Scientist: The target is a DUF771 domain-containing protein from Vagococcus, possibly just one domain of it: MDLQKQFENLINESVDKRVADIEAKIVKPWVLMRDISGNLEKEARWITKHFCTTHFINLGLVKKIGGEWHFLNPEFLNYIHDVWWKEQK

The starting binder is a nanobody: QVQLVESGGGLVQAGGSLRLSCGASGTISDSTLLGWYRQASGKQRELVASILSPDSTYYADSVKGRFTISRDNAKNTVYLQMNSLKPEDTAVYYCKAYNLRVRGGGEYWGQGTQVTVSS

Folding the sequences together gives this model.
């Protein structure tokens, strides 16, 4: 059995975890509609209709400042991917 | 990594009150979304209330004005104060935790506590 390959996989997984932790620490706390629209591959009207709602605003995931929608990063996208999709009918 | 235990359920007459508690073991942070869900017999589980911070709460329309969610970070506990209870509130109530800072980290559920409201 190839113990060297198993050891290399363990090291690579540890490195990947550390890189992800570092990138999370430098992520900007708020992003704008263009960033969300690009990430979700949806038009701004679709995002406004589904996510710029009292639910998201009351939870602090979305807010409107100076006429522009701001999205809490990375919490907003994490909520959409891991929670919101599961709760849709 | 997080274990949730609900308590405070029971039988109560319509118009009465109950306070549910959900104690958490493990790490709960300012980025942890805590919520109460309920499931009546034969129905889908539905969100009742959620809290991220004292000023960041959500309530389903069916409970707004009657239920209050709160959290005590020192005790690692989330509460649901349920007033003016109706027979329609009869359900198993579940506590849920989700860390908003971790994608794919999973959600954690309690085992549930039964609330029965008699007419």
């Amino acid at each position: 059995m190839d113990l060297q390959k198993q050891f290399e996989n363990l090291i690579n997984e540890s490195v990947d975890k550390r890189v992800a932790d570092i990138e999370a620490k430098i992520v900007k706390p708020w992003v704008l509609m263009r960033d969300i629209s690009g990430n979700l591959e949806k038009e701004a009207r679709w995002i406004t209709k589904h996510f710029c709602t009292t639910h998201f605003i009351n939870l602090g995931l979305v807010k409107k400042i100076g006429g522009e929608w701001h999205f809490l990063n990375p919490e907003f996208l994490n909520y959409i991917h891991d929670v919101w999709w599961k709760e849709q009918k | 990594q997080v274990q949730l235990v609900e308590s405070g359920g029971g039988l109560v007459q319509a118009g009465g009150s109950l306070r549910l508690s959900c104690g958490a073991s493990g790490t709960i942070s300012d980025s942890t979304l805590l919520g109460w869900y309920r499931q009546a017999s034969g129905k889908q589980r539905e969100l009742v209330a959620s809290i991220l911070s004292p000023d960041s709460t959500y309530y389903a329309d069916s409970v707004k004005g009657r239920f209050t969610i709160s959290r005590d970070n020192a005790k690692n506990t989330v509460y649901l104060q349920m007033n003016s209870l109706k027979p329609e509130d009869t359900a198993v109530y579940y506590c849920k935790a989700y860390n908003l800072r971790v994608r794919g980290g999973g959600e954690y559920w309690g085992q549930g506590t039964q609330v029965t409201v008699s007419s």

How does it sit?

Colleague: Every structure and binding effect here is computed, not measured. Numbering runs sequentially along each chain. The nanobody lies against a mostly helical surface, with L33 in CDR1 packing on the target's L59 and Y79, and Y58 in CDR2 on its H55 and L59. In CDR3, Y98, L100, R103 and G104 hydrogen-bond to the target's N78 or D82, while K96 and R101 form salt bridges with its E87 and E75, respectively.

Scientist: Is S31N in CDR1 a favourable change?

Colleague: Yes, the predicted gain is large, and this becomes the current lead. Serine and asparagine both only graze the target's E75. Elsewhere, the binder's E107 now rests on the target's V83, close to the like-charged E87. These contacts don't readily explain the gain.

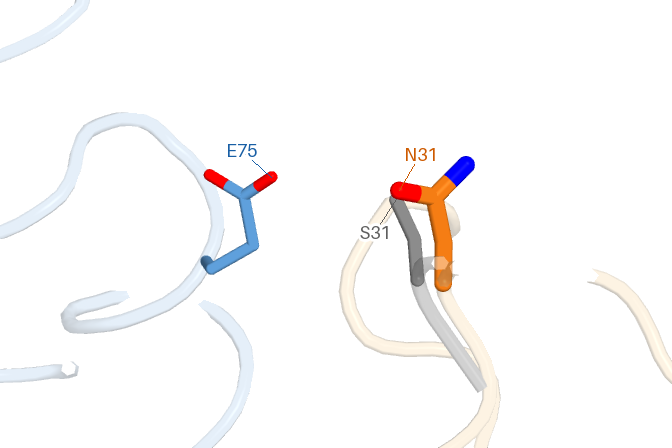
S31N beside the target's E75, with the old side chain gray, the new one orange and the target's residues blue. Throughout, dashed lines are the polar contacts of just the one model drawn; the discussion ignores those that don't recur across predictions.

Scientist: If we introduce L33F/Y58L, should we expect the binder to improve?

Colleague: No, expect a steep decline, with no reliable pose. The binder's L33 and Y58 both pack around the target's L59. Enlarging one and shrinking the other may spoil that fit, though either could be responsible.

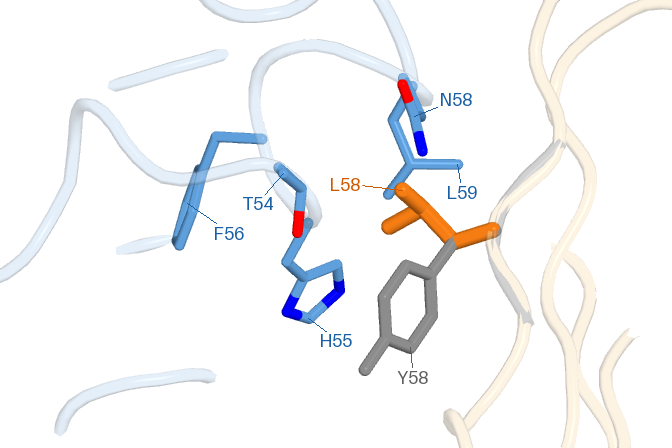
Y58L laid onto the earlier pose, with the target's T54, H55, F56, N58 and L59.

Scientist: How would you tag S29N: better, worse or tie?

Colleague: Better, by prediction, so the current lead now carries S29N/S31N. Neither residue at this CDR1 position keeps steady contact with the target, which leaves the benefit unexplained.

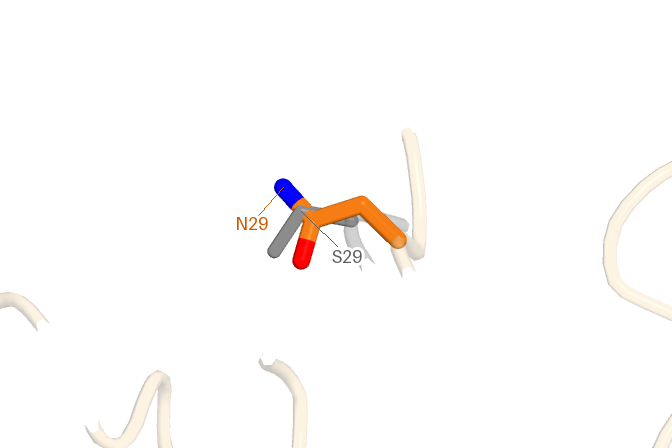
S29N, with no target residue close enough to be drawn.

Scientist: What's the verdict on E107P in CDR3: tighter, looser or the same?

Colleague: About the same in the prediction, so it is not adopted. Proline keeps the packing on the target's V83 and removes a negative charge near its E87. However, the binder's framework residue Y37 loses its hydrogen bond and packing with E87, so the effects may cancel.

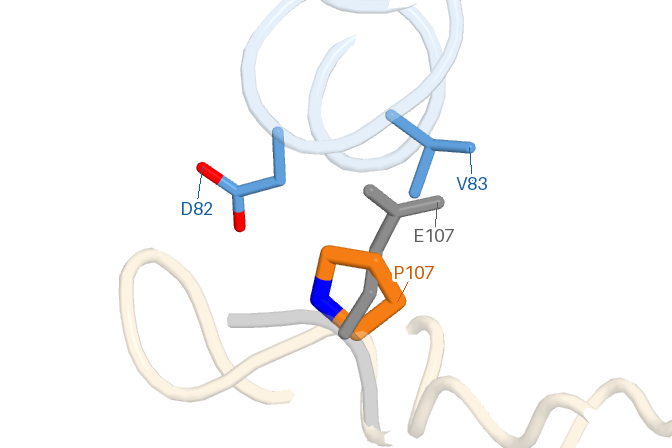
E107P near the target's D82 and V83, with the old binder laid onto the new pose.

Scientist: In which direction does R103K push binding?

Colleague: Downward, as modelled. The arginine hydrogen-bonds to the target's N78 and packs on N78 and H81, whereas lysine only brushes N78 and D82. The binder's Y37 also stops packing on the target's E87. Since the charge is preserved, arginine's reach and flat, hydrogen-bonding tip probably matter.

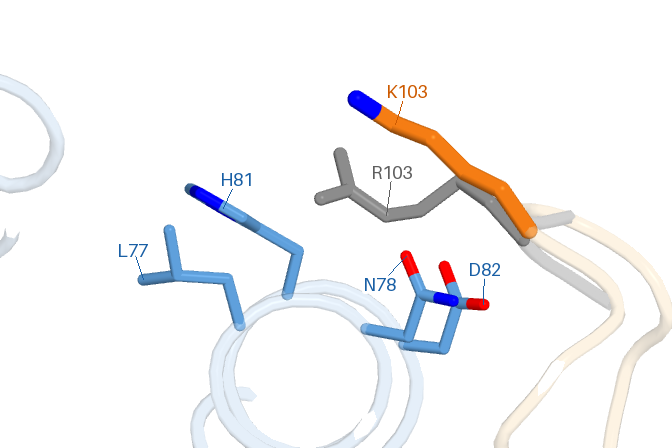
R103K with the target's L77, N78, H81 and D82.

Scientist: True or false: T57Q/K96E binds less tightly than the current lead?

Colleague: True, it is predicted to bind less tightly. Position 57 in CDR2 makes little contact either way. Reversing the charge at 96 removes its salt bridge to the target's E87, which pairs with the binder's R45 instead, and the binder's Y37 and R103 lose hydrogen bonds. The reversal is a plausible cause, but it isn't isolated.

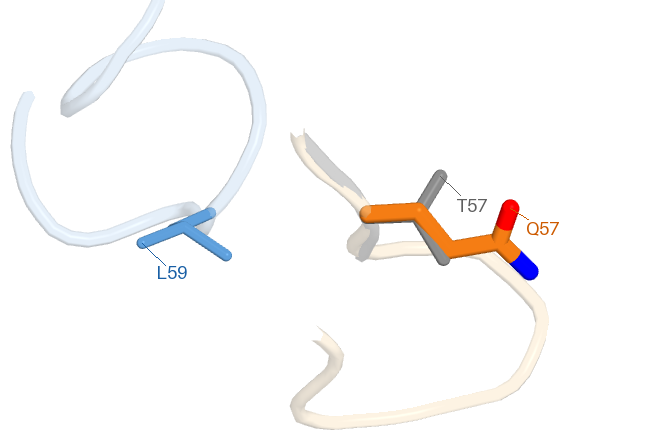
T57Q beside the target's L59.

Scientist: Would T57Q/L100N be favourable?

Colleague: No, it is predicted to be very unfavourable, and no dependable pose emerges. The binder's L100 packs on the target's E75 and Y79, a job that suits a small polar amide poorly. T57Q retained a pose in the previous variant, which casts suspicion on L100N without settling it.

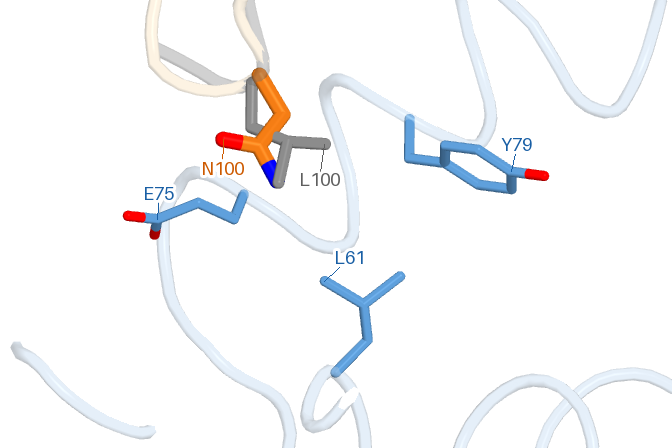
L100N with the target's L61, E75 and Y79.

Scientist: Should we expect an improvement from L33Y/R103A?

Colleague: No, expect a large decline, with the binder's placement uncertain. Tyrosine brings bulk and a hydroxyl to where leucine meets the target's L59 and Y79. Alanine is too short to replace arginine against the target's N78 and H81. Both could contribute.

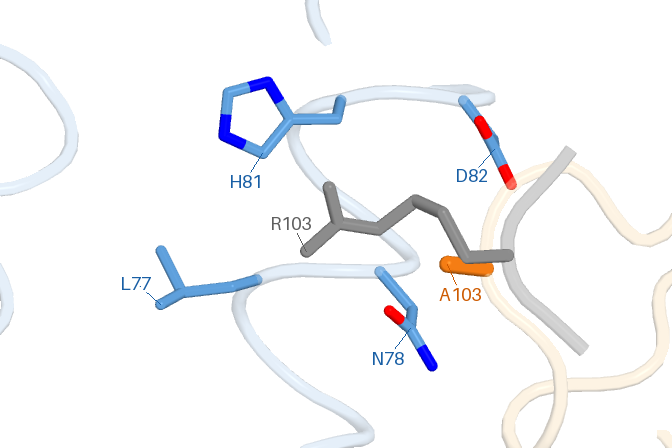
R103A laid onto the earlier pose, with the target's L77, N78, H81 and D82.

Scientist: Better, worse or tie for I51Q/R103K?

Colleague: Much worse, by prediction. Lysine again gives up arginine's hold on the target's N78 and H81, and the binder's Y37 lets go of the target's E87. Position 51 in CDR2 only skims the target's L59, before and after. The drop exceeds that of R103K alone, so glutamine may disturb the loop's hydrophobic support.

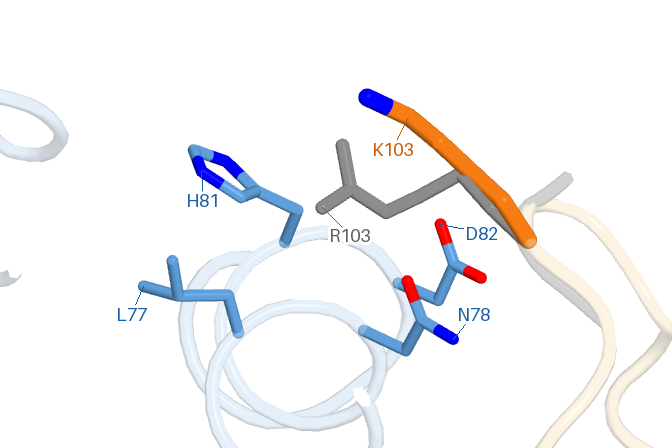
R103K in the I51Q/R103K variant, with the target's L77, N78, H81 and D82.

Scientist: Is Y58R/Y98V tighter, looser or the same?

Colleague: Far looser, as computed. The binder's Y98 packs on the target's N78, Y79, D82 and V83, and hydrogen-bonds to D82 and the N78 backbone. Valine keeps only the V83 contact. Arginine at 58 still packs on the target's H55 and L59, adding a hydrogen bond to H55 and a salt bridge to E87. Meanwhile the binder's K96 loses its own bridge, and its L33 leaves the target's L59. The new polar contacts apparently cannot repay these losses.

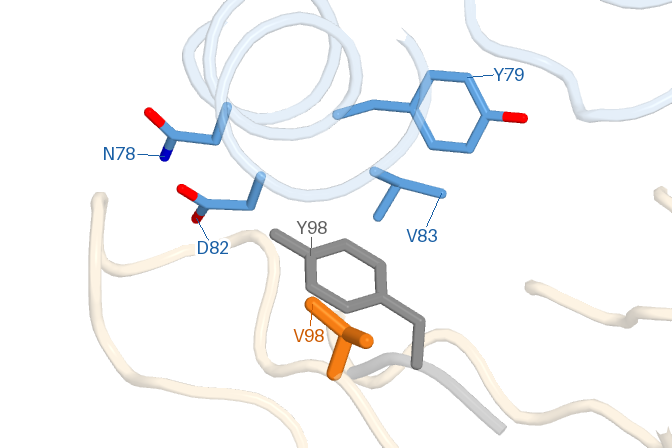
Y98V with the target's N78, Y79, D82 and V83.

Scientist: Which way does E107H move binding?

Colleague: Sharply downward in the prediction. Histidine packs on the target's D82 and hydrogen-bonds to its backbone, replacing glutamate's contact with V83. The binder's K96 loses its salt bridge, and its Y98 stops packing on the target's N78 and Y79. The ring seems to win local contacts by unsettling more valuable ones.

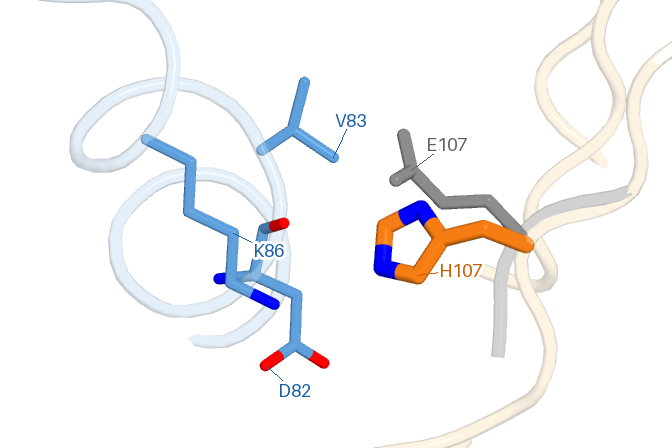
E107H near the target's D82, V83 and K86, with the old binder laid onto the new pose.

Scientist: True or false: T57P weakens binding relative to the current lead?

Colleague: True, the predicted weakening is severe, and no convincing pose remains. The threonine hardly meets the target's N58 and L59, although its backbone hydrogen-bonded to N58 in the starting design. Proline lacks an amide hydrogen and restricts the backbone, so it may distort CDR2 right beside the binder's Y58.

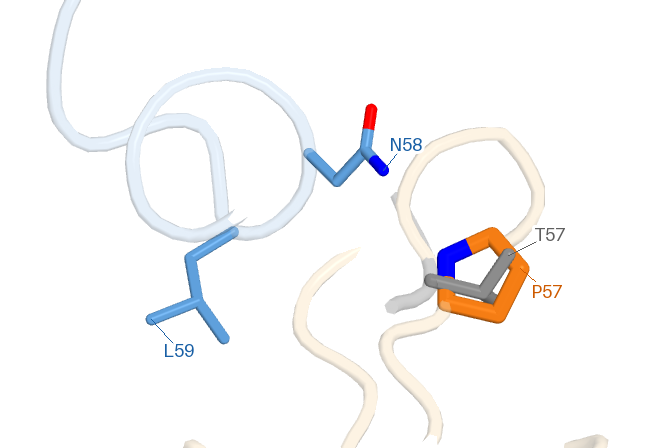
T57P with the target's N58 and L59.

Scientist: Does I51Y/R103W count as favourable?

Colleague: No, it is strongly unfavourable as modelled. Tyrosine at 51 loses even the faint contact with the target's L59. Tryptophan at 103 only grazes the target's N78 and D82, suggesting that a large flat group cannot simply stand in for arginine. The blame can't be divided between them.

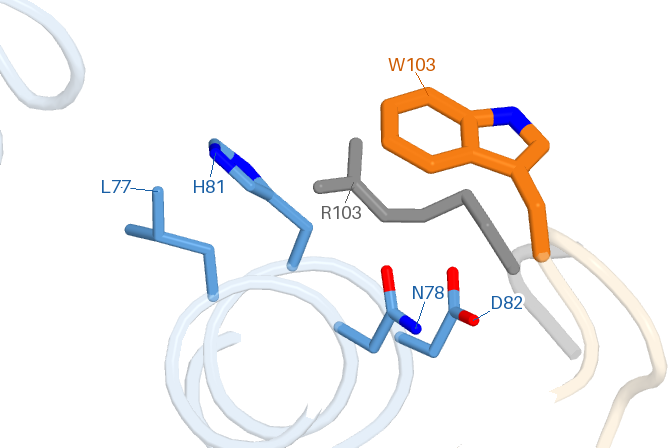
R103W with the target's L77, N78, H81 and D82.

Scientist: With D55L/Y58N, should the binder improve?

Colleague: No, expect a major decline, without a trustworthy pose. The binder's D55 in CDR2 lies just within reach of the target's N58. Asparagine at binder position 58 removes the ring covering the target's H55 and L59. That lost packing is a likely factor, though D55L may also alter the loop.

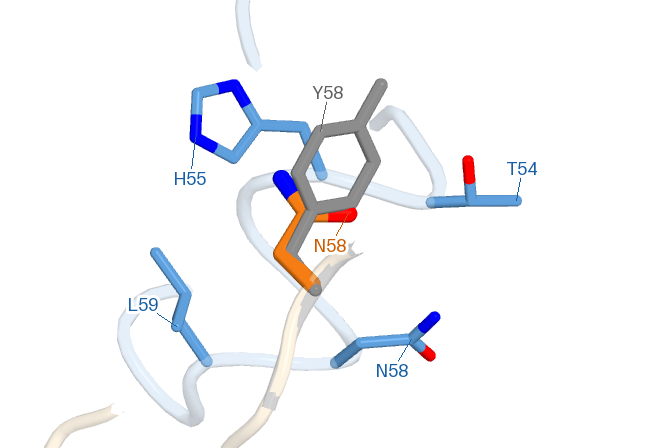
Y58N laid onto the earlier pose, with the target's T54, H55, N58 and L59.

Scientist: What tag does V102R/E107P get?

Colleague: Better, by prediction, and both changes join the current lead. Position 102 in CDR3 remains at the fringe of the target's N78 and D82, while proline packs on V83 without repelling E87. The binder's R103 trades its hydrogen bond to the target's N78 for a salt bridge with D82, and its Y37 loses contact with the target's E87. E107P alone was neutral, so V102R appears to help, at least alongside proline, perhaps by repositioning R103 or adding positive charge near acidic residues.

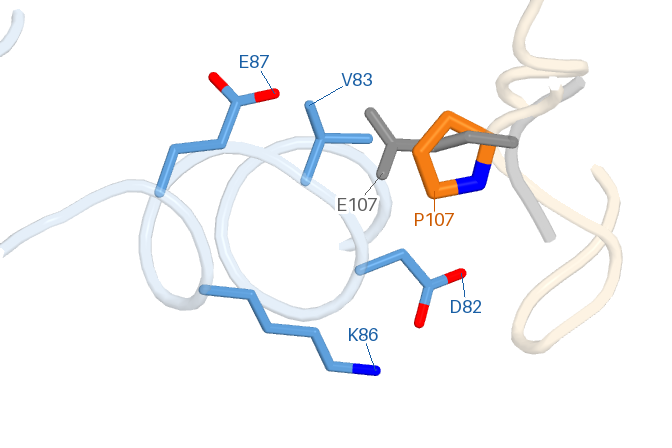
E107P in the V102R/E107P variant, with the target's D82, V83, K86 and E87.

Scientist: And the verdict on K96A?

Colleague: Much looser, as predicted. Alanine loses the salt bridge to the target's E87 and makes no steady contact. Farther away, the binder's L33 and S56 leave the target's L59, and its L47 leaves the target's H55. Its L52 and Y58 pick up the target's G60 and N58, respectively. The lysine seems to help hold the whole binder in position.

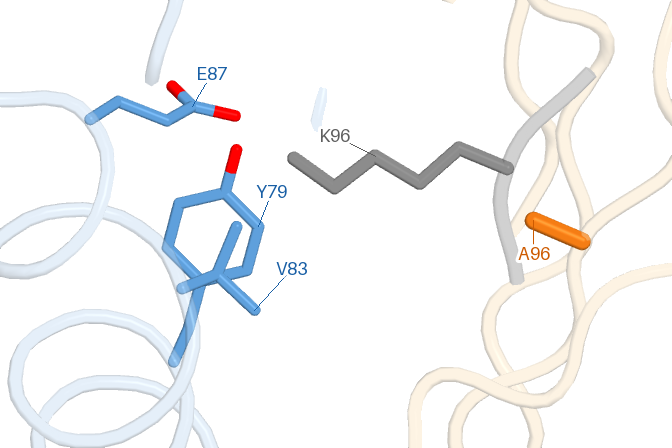
K96A with the target's Y79, V83 and E87.

Scientist: Which design comes out best overall?

Colleague: The one carrying S29N/S31N/V102R/E107P, which has a confidently modelled interface and is predicted to bind far better than the start: QVQLVESGGGLVQAGGSLRLSCGASGTINDNTLLGWYRQASGKQRELVASILSPDSTYYADSVKGRFTISRDNAKNTVYLQMNSLKPEDTAVYYCKAYNLRRRGGGPYWGQGTQVTVSS

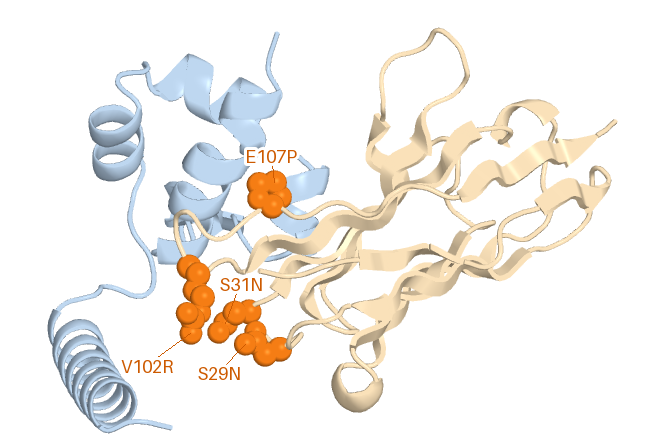
The final complex, with the target pale blue, the binder pale orange and the side chains that differ from the start as orange spheres.

Scientist: So what does this target want from a binder?

Colleague: The predictions favor close packing over the target's H55, L59, Y79 and V83, supplied by the binder's L33, Y58, Y98 and L100, with Y98 also hydrogen-bonding to the target's N78 and D82. Those binder positions were only changed in pairs, so their individual importance is inferred.

They also favor positive partners for the target's acidic residues: K96 for E87, R101 for E75, and R103 for D82, where lysine is a poor substitute. Around that core, they prefer asparagine at binder positions 29 and 31, and arginine at 102 together with proline at 107.

They argue against proline at 57, histidine at 107, removing the positive charge at 96, and variants that put aromatic bulk at 33 or shrink the tyrosines at 58 and 98. New contacts that cost the existing ones are predicted to be a poor trade.